Designing a nanobody against a bacterial DUF4286 protein

A tyrosine sits in a loop of this target, just past the end of one helix, offering a ring to rest against and a hydroxyl for hydrogen bonding. Around it lie acidic, basic and oily side chains, many on a second helix. The target is a bacterial DUF4286 domain-containing protein, possibly a single domain of it, and the binder is a nanobody.

Target sequence: MFVFTVRVEMEKSHAEQWYKFMTQKHIQDVLDTNYFEKAELEIVLSDNDETSRFVSRYYFIEMELYERYLTKYAPKLRAEHSELFGDKVKAERTVSELKEYCFT

Starting nanobody: EVQLLESGGGLVQPGGSLRLSCAASGRTSSIRIMAWFRQAPGKERELVSEINRGGNTFYADSVKGRFTISRDNSKNTLYLQMNSLKPEDTAVYYCNALAIESLRKKDYWGQGTLVTVSS

Structure prediction before any mutation:
Amino acid sequence: MFVFTVRVEMEKSHAEQWYKFMTQKHIQDVLDTNYFEKAELEIVLSDNDETSRFVSRYYFIEMELYERYLTKYAPKLRAEHSELFGDKVKAERTVSELKEYCFT
Amino acid sequence: EVQLLESGGGLVQPGGSLRLSCAASGRTSSIRIMAWFRQAPGKERELVSEINRGGNTFYADSVKGRFTISRDNSKNTLYLQMNSLKPEDTAVYYCNALAIESLRKKDYWGQGTLVTVSS
Repeated sequence: MFVFTVRVEMEKSHAEQWYKFMTQKHIQDVLDTNYFEKAELEIVLSDNDETSRFVSRYYFIEMELYERYLTKYAPKLRAEHSELFGDKVKAERTVSELKEYCFT
Repeated sequence: EVQLLESGGGLVQPGGSLRLSCAASGRTSSIRIMAWFRQAPGKERELVSEINRGGNTFYADSVKGRFTISRDNSKNTLYLQMNSLKPEDTAVYYCNALAIESLRKKDYWGQGTLVTVSS
């Protein structure tokens, strides 16, 4: 199992609009591509009064599915986000592999 | 497992139209994405179009505006409407189904149907 993680930061004044866009449209649009098994949205609890931070996570079973998503859908979905938010939202993207540990 | 059977290929003049069909049978409920690929002589197989379970579509730039992918869920059938056909569309067209079974990707392929666009 792999995780595509997007960490975002923005001024608090943009957070409500961004959260509504993500929860009402964008996350479902990503899931509707059928390349991911599930998604999670985390609200980062922070002492920072100036900015808001969020983490979205999209889970997939093989790297090939993520590569197909990047080629076919990611440009359009990222463009839609940029049209609304442009430079107001800073984003960092990573991909990681989940490792499972069992006690014997 | 899934079986795929293509039909609708043939010879057509430039500017003409064809409609490809792909009948899916077997464990079709596990299919997430259906697609059309094509392979011209001496070239690698390339994606033409895909459609997912939610009805979202993707088209290769070379076919945008000319080809339309659709599916009939009641018949488990995938379609490709090909309009304004060009000689460069000549290829064997393959139906593909991507299924997820027990957290594993499985690709199923049809045998292909030949489309020839020539004067």

Every structure and outcome here is computed, and none is measured. Numbering runs sequentially along each chain, with no antibody scheme. Swaps are always in the binder, and each mutant is built on and compared with the running best, initially the starting nanobody.

Problem: What does I33V+R53K+K105Y do? I33 in CDR1 rests on the target's Y35, and R53 in CDR2 grazes its N34. K105 in CDR3 lies against target E62 and L65 and forms a salt bridge with E64, close to the like charge of R68.

Solution: Predicted binding is essentially unchanged, and the swaps are not kept. V33 and K53 touch what their predecessors did. Y105 lies across target E62, E64 and L65, while binder D107 gains a salt bridge with R68. The new contacts may simply offset the lost pairing with E64.

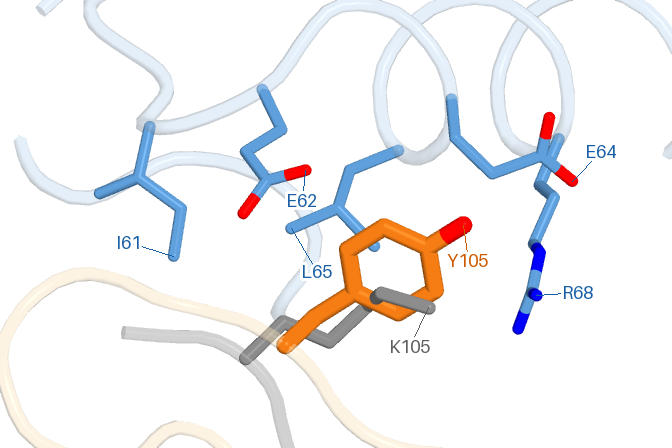
K105Y beside target E62, E64, L65 and R68, with the old side chain gray, the new one orange and target residues blue. The close-ups each come from a single predicted structure, whose polar contacts are dashed; some don't hold up in repeat predictions, and the text doesn't count them.

Problem: How does E50P+R53Y+G54F fare in CDR2? E50 hydrogen bonds to the target's Y35 and Y73 and rests against K72, forming a salt bridge. R53 and G54 only brush target N34.

Solution: The mutant is far less likely to bind, by the model, and has no reliable docked position. Proline can make none of glutamate's polar bonds, a plausible cause, though the added aromatic rings could also crowd the target loop.

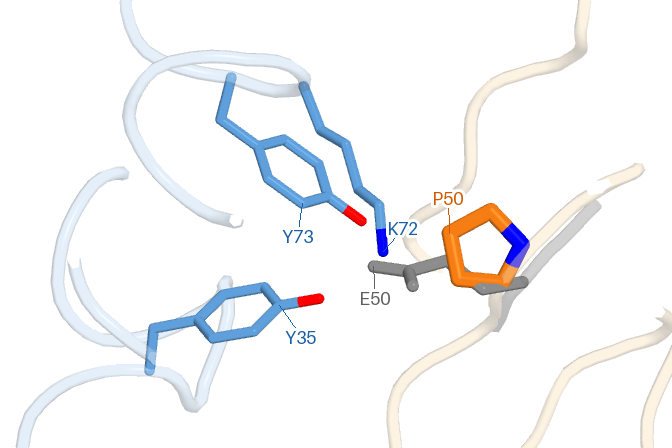
E50P, overlaid on the earlier design's pose, with target Y35, K72 and Y73.

Problem: What about R32D+R104Q? R32 in CDR1 leans on target N34 and pairs with the charge of E37. R104 in CDR3 hardly reaches target I61.

Solution: The predicted effect is strongly negative, and the binding geometry becomes uncertain. Aspartate would face E37 with the same charge, making R32D the likelier cause, though it is not tested alone.

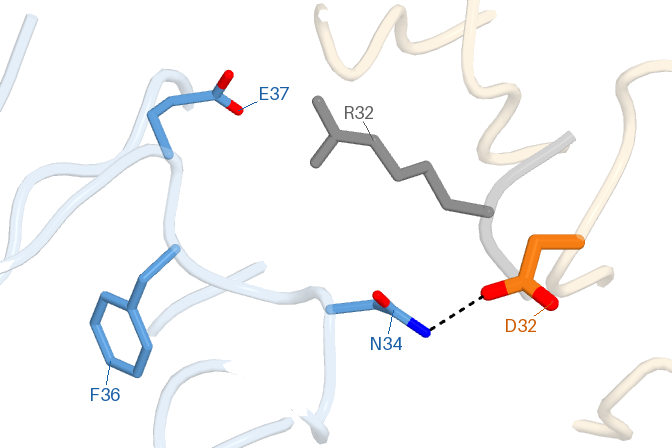
R32D near target N34, F36 and E37.

Problem: How does R32Q+E50W+F58M compare? R32 pairs with target E37, E50 bonds to Y35, K72 and Y73, and F58 in CDR2 lies against K72.

Solution: The modelled interaction gets much weaker, with no dependable placement. Neither salt bridge can survive, and tryptophan is bulky for the space E50 occupies. The three swaps' shares cannot be separated.

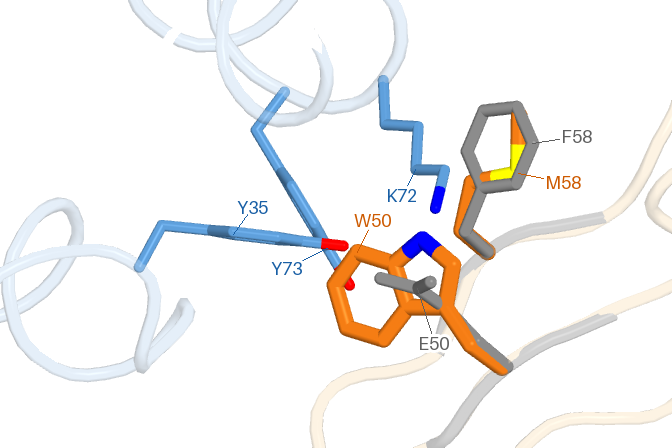
E50W+F58M, overlaid on the earlier design's pose, with target Y35, K72 and Y73.

Problem: What follows from L103M alone? L103 in CDR3 makes only glancing contact with the target's M1 and I61.

Solution: Predicted binding is reduced, and the model no longer settles on a pose. Such light contacts do not explain the loss, although branched leucine might help shape the loop.

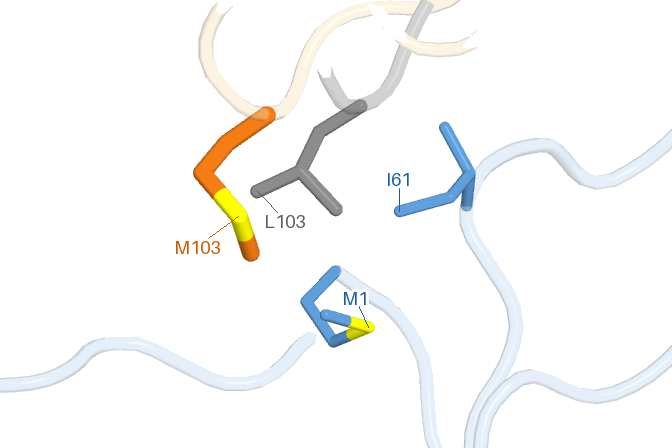
L103M near target M1 and I61.

Problem: What happens with I33V+R104K+K105Y? I33 rests on target Y35, R104 grazes I61, and K105 touches E62 and L65 while pairing with E64 near R68.

Solution: Predicted binding is improved, and this mutant becomes the running best. V33 stays on target Y35, which binder E50 and L98 now also press against. K104 still only grazes I61, Y105 covers E62, E64 and L65, and binder D107 pairs with R68. Removing a positive charge beside R68 may help. Yet the first mutant shares I33V and K105Y without a gain, so carrying R104K instead of R53K seems to matter, for reasons their contacts do not reveal.

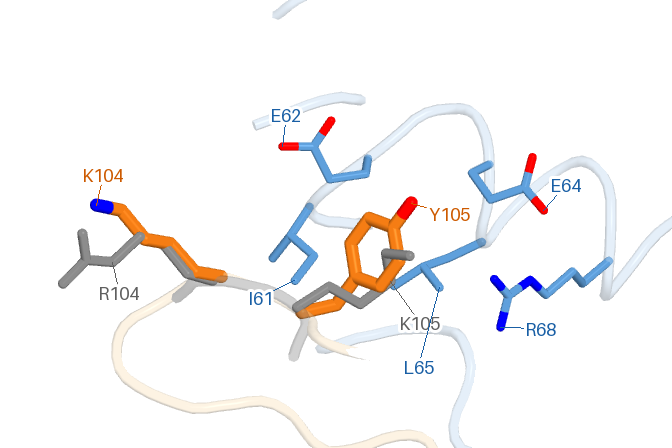
K105Y+R104K with target I61, E62, E64, L65 and R68.

Problem: Where does S102G+Y105K lead? S102 in CDR3 has no consistent target contact, while Y105 spans target E62, E64 and L65.

Solution: The pair is predicted to diminish binding sharply, leaving the pose unresolved. Lysine gives up the ring's broad surface, and glycine may loosen the loop. Either could contribute.

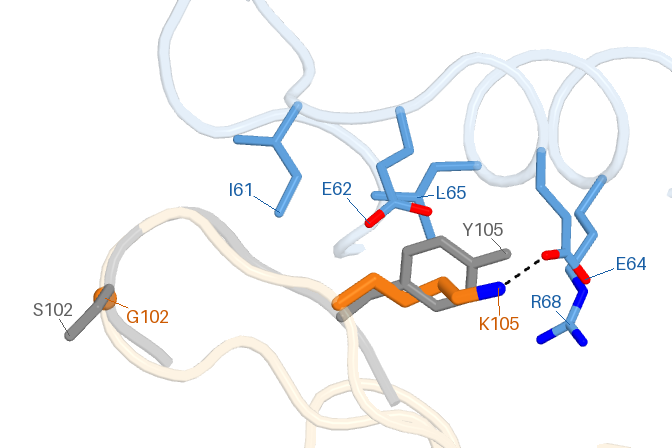
Y105K+S102G with target I61, E62, E64, L65 and R68.

Problem: What is the effect of L98E+Y105W+D107Y in CDR3? L98 nestles against target Y35 and L65, Y105 covers E62, E64 and L65, and D107 pairs with R68.

Solution: Predicted binding falls steeply, and no convincing complex emerges. The mutant puts a charge on an oily patch, enlarges the ring at 105 and removes R68's acidic partner, any of which could be costly.

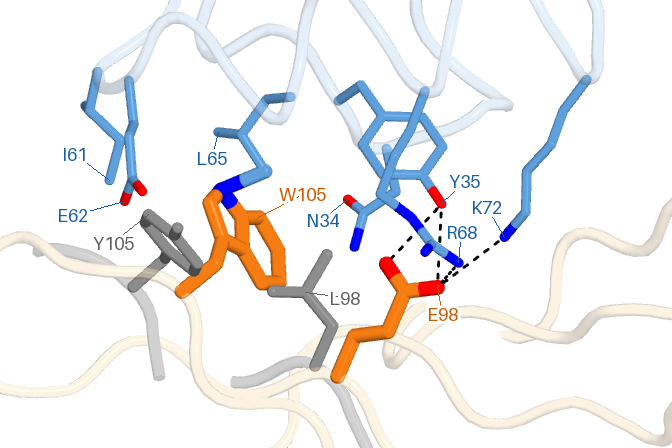
Y105W+L98E with target Y35, E62, L65 and R68.

Problem: What does F58D do? In the running best, F58 lies against the target's K72 and Y73.

Solution: The modelled interaction gets far weaker, with no trustworthy pose. An acid beside a lysine might look attractive, but this spot probably needs a ring to cover the lysine's hydrocarbon stem and the neighboring tyrosine.

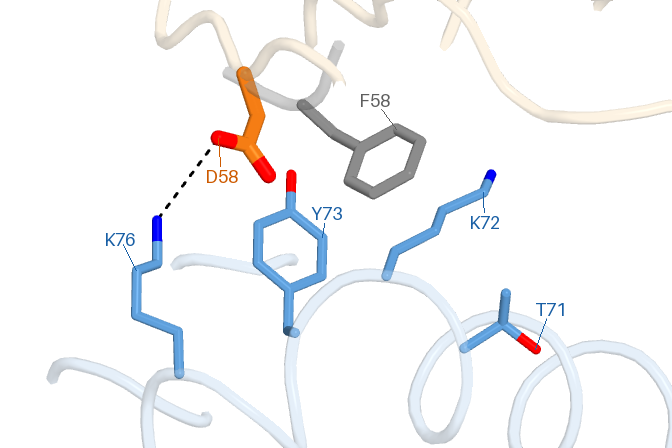
F58D near target K72 and Y73.

Problem: How does R32K+Y105V fare? R32 rests on target N34, hydrogen bonds to its backbone and pairs with E37. Y105 lies over E62, E64 and L65.

Solution: By the model, this mutant is much less likely to bind, and its placement is unclear. Lysine keeps the charge but lacks arginine's reach and spread of hydrogen bond donors, while valine covers less than tyrosine. Either shortfall could be responsible.

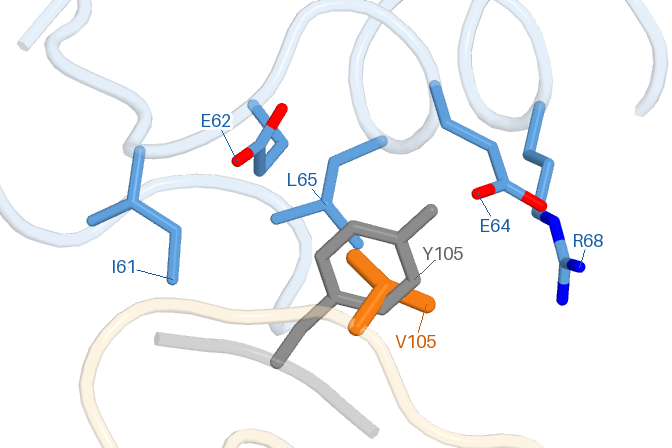
Y105V with target E62, E64, L65 and R68.

Problem: What comes of N52S? N52 in CDR2 hydrogen bonds to the backbone of target D32 and touches T33.

Solution: The swap is predicted to boost binding and joins the running best. S52 keeps the bond to D32 and now sits against N34. A shorter polar side chain may fit more comfortably against this turn of the target.

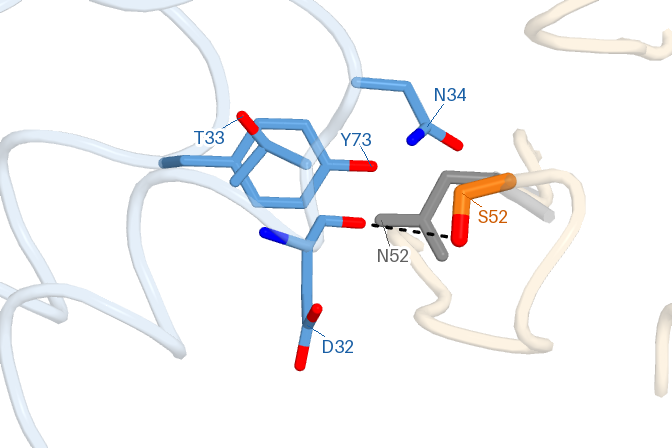
N52S with target D32, T33, N34 and Y73.

Problem: And Y105E on its own? Y105 stretches across the target's E62, E64 and L65.

Solution: The predicted effect is heavily negative, and the model cannot place the binder with confidence. Glutamate probably suffers twice, losing the ring's surface and bringing a negative charge up to E62 and E64.

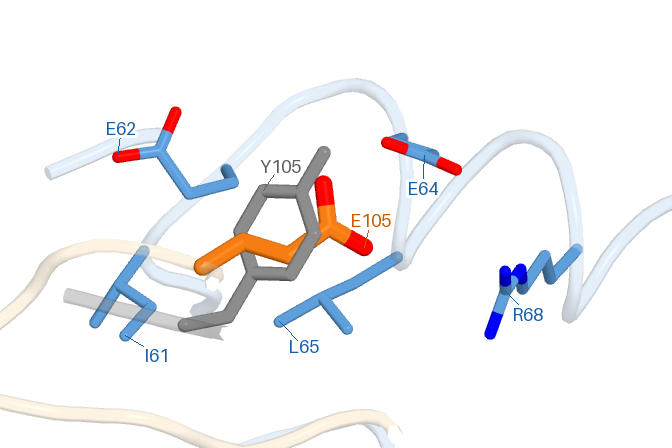
Y105E with target E62, E64, L65 and R68.

Problem: What does S29F+G54N change? S29 in CDR1 makes no lasting target contact, and G54 just brushes target N34.

Solution: The modelled interaction gets stronger, and both swaps enter the running best. N54 rests on target D32 and hydrogen bonds to N34, whereas F29 still has no steady contact. The added polar side chain is the likelier source of the gain, but an indirect role for F29 remains possible.

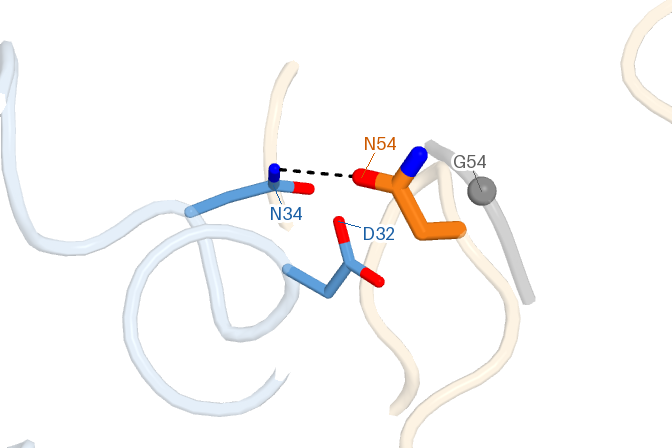
G54N with target D32 and N34.

Problem: How does F58W+I100L+Y105K compare? F58 lies on target K72 and Y73, I100 in CDR3 on I61, and Y105 on E62, E64 and L65.

Solution: Predicted binding is greatly reduced, with no firm pose. The first two swaps keep their chemical class but alter shape, and the third removes a ring. No single one can be blamed.

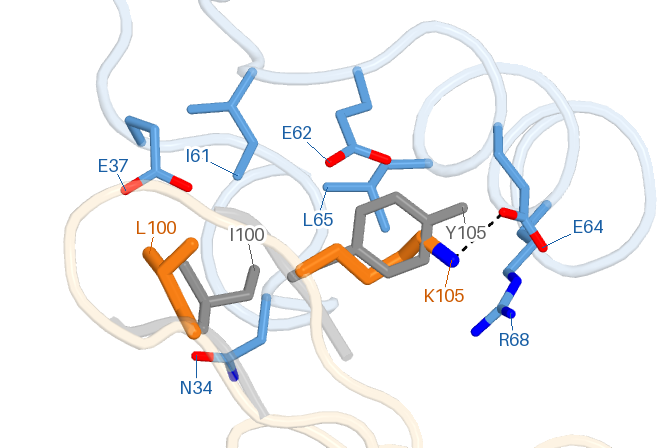
Y105K+I100L with target I61, E62, E64, L65 and R68.

Problem: What results from R53K+N56I+T57P in CDR2? R53 makes a backbone hydrogen bond with target N34, N56 rests on D32, and T57 skims Y73.

Solution: The predicted effect is positive, making this the new running best. K53 keeps the backbone bond and P57 still only skims Y73, while I56 reaches both D32 and Y73. Isoleucine against the tyrosine ring is a plausible benefit, and proline may stiffen the backbone, but neither is tested separately.

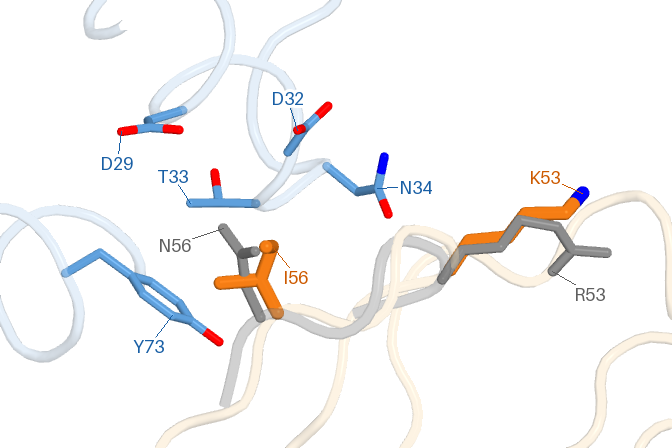
N56I+R53K with target D32, T33, N34 and Y73.

Problem: What does S52N+A99S+Y105K do? S52 bonds to the backbone of target D32 and touches T33 and N34. A99 in CDR3 has no regular target contact, and Y105 covers E62, E64 and L65.

Solution: The mutant is predicted to diminish binding greatly and is not kept. N52 makes the same contacts as serine, and S99 makes no steady ones. K105 touches target E62 and L65 and pairs with E64, but sits near R68 again. Binder D107 ends up near the like charge of E64, and L103 gains contact with M1. Binder E50 stops pressing on Y35, and K53 loses its backbone bond to N34. Charge repulsion and a looser CDR2 fit may together outweigh the restored salt bridge.

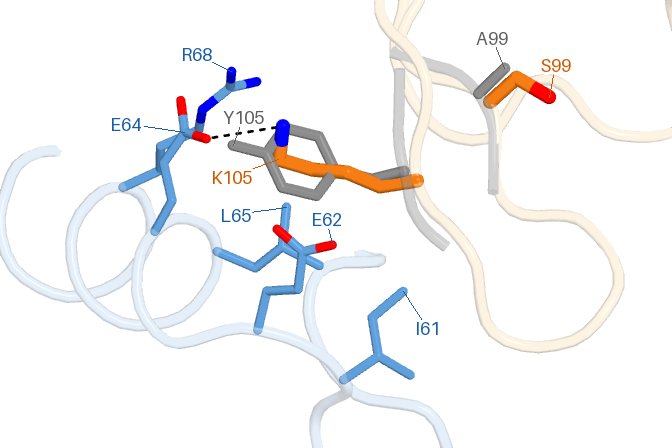
Y105K+A99S with target I61, E62, E64, L65 and R68.

The overall best design carries S29F+I33V+N52S+R53K+G54N+N56I+T57P+R104K+K105Y. By the model, it is far more likely to bind than the starting nanobody, and its predicted interface is confident.

Final nanobody: EVQLLESGGGLVQPGGSLRLSCAASGRTFSIRVMAWFRQAPGKERELVSEISKNGIPFYADSVKGRFTISRDNSKNTLYLQMNSLKPEDTAVYYCNALAIESLKYKDYWGQGTLVTVSS

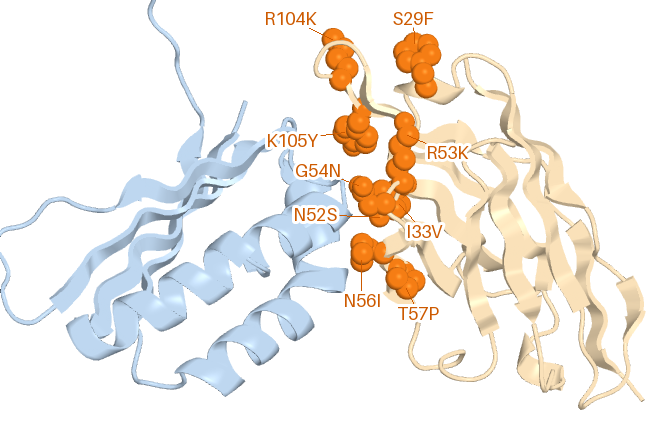
The whole final complex, with the target pale blue, the binder pale orange and side chains that differ from the start as orange spheres.

The predictions favor a binder that surrounds the target's Y35 with nonpolar V33 and L98 and with E50, an acid that bonds to Y35, K72 and Y73. Target K72 and Y73 suit an aromatic ring at binder position 58, flanked by L47 and I56. Along target D32 to N34, the model prefers a small hydrogen bonding serine at 52, and the best design adds asparagine at 54 and arginine at 32, which also reaches E37.

On the target's I61 to R68 stretch, the favored design offers oily L98, I100 and L103, a tyrosine at 105 across E62, E64 and L65, and an acid at 107 for R68. Single swaps argue against aspartate at 58, glutamate at 105 and methionine at 103. With less certainty, since the evidence comes from combined swaps, the predictions also discourage replacing R32, E50, L98 or D107, or returning to lysine at 105.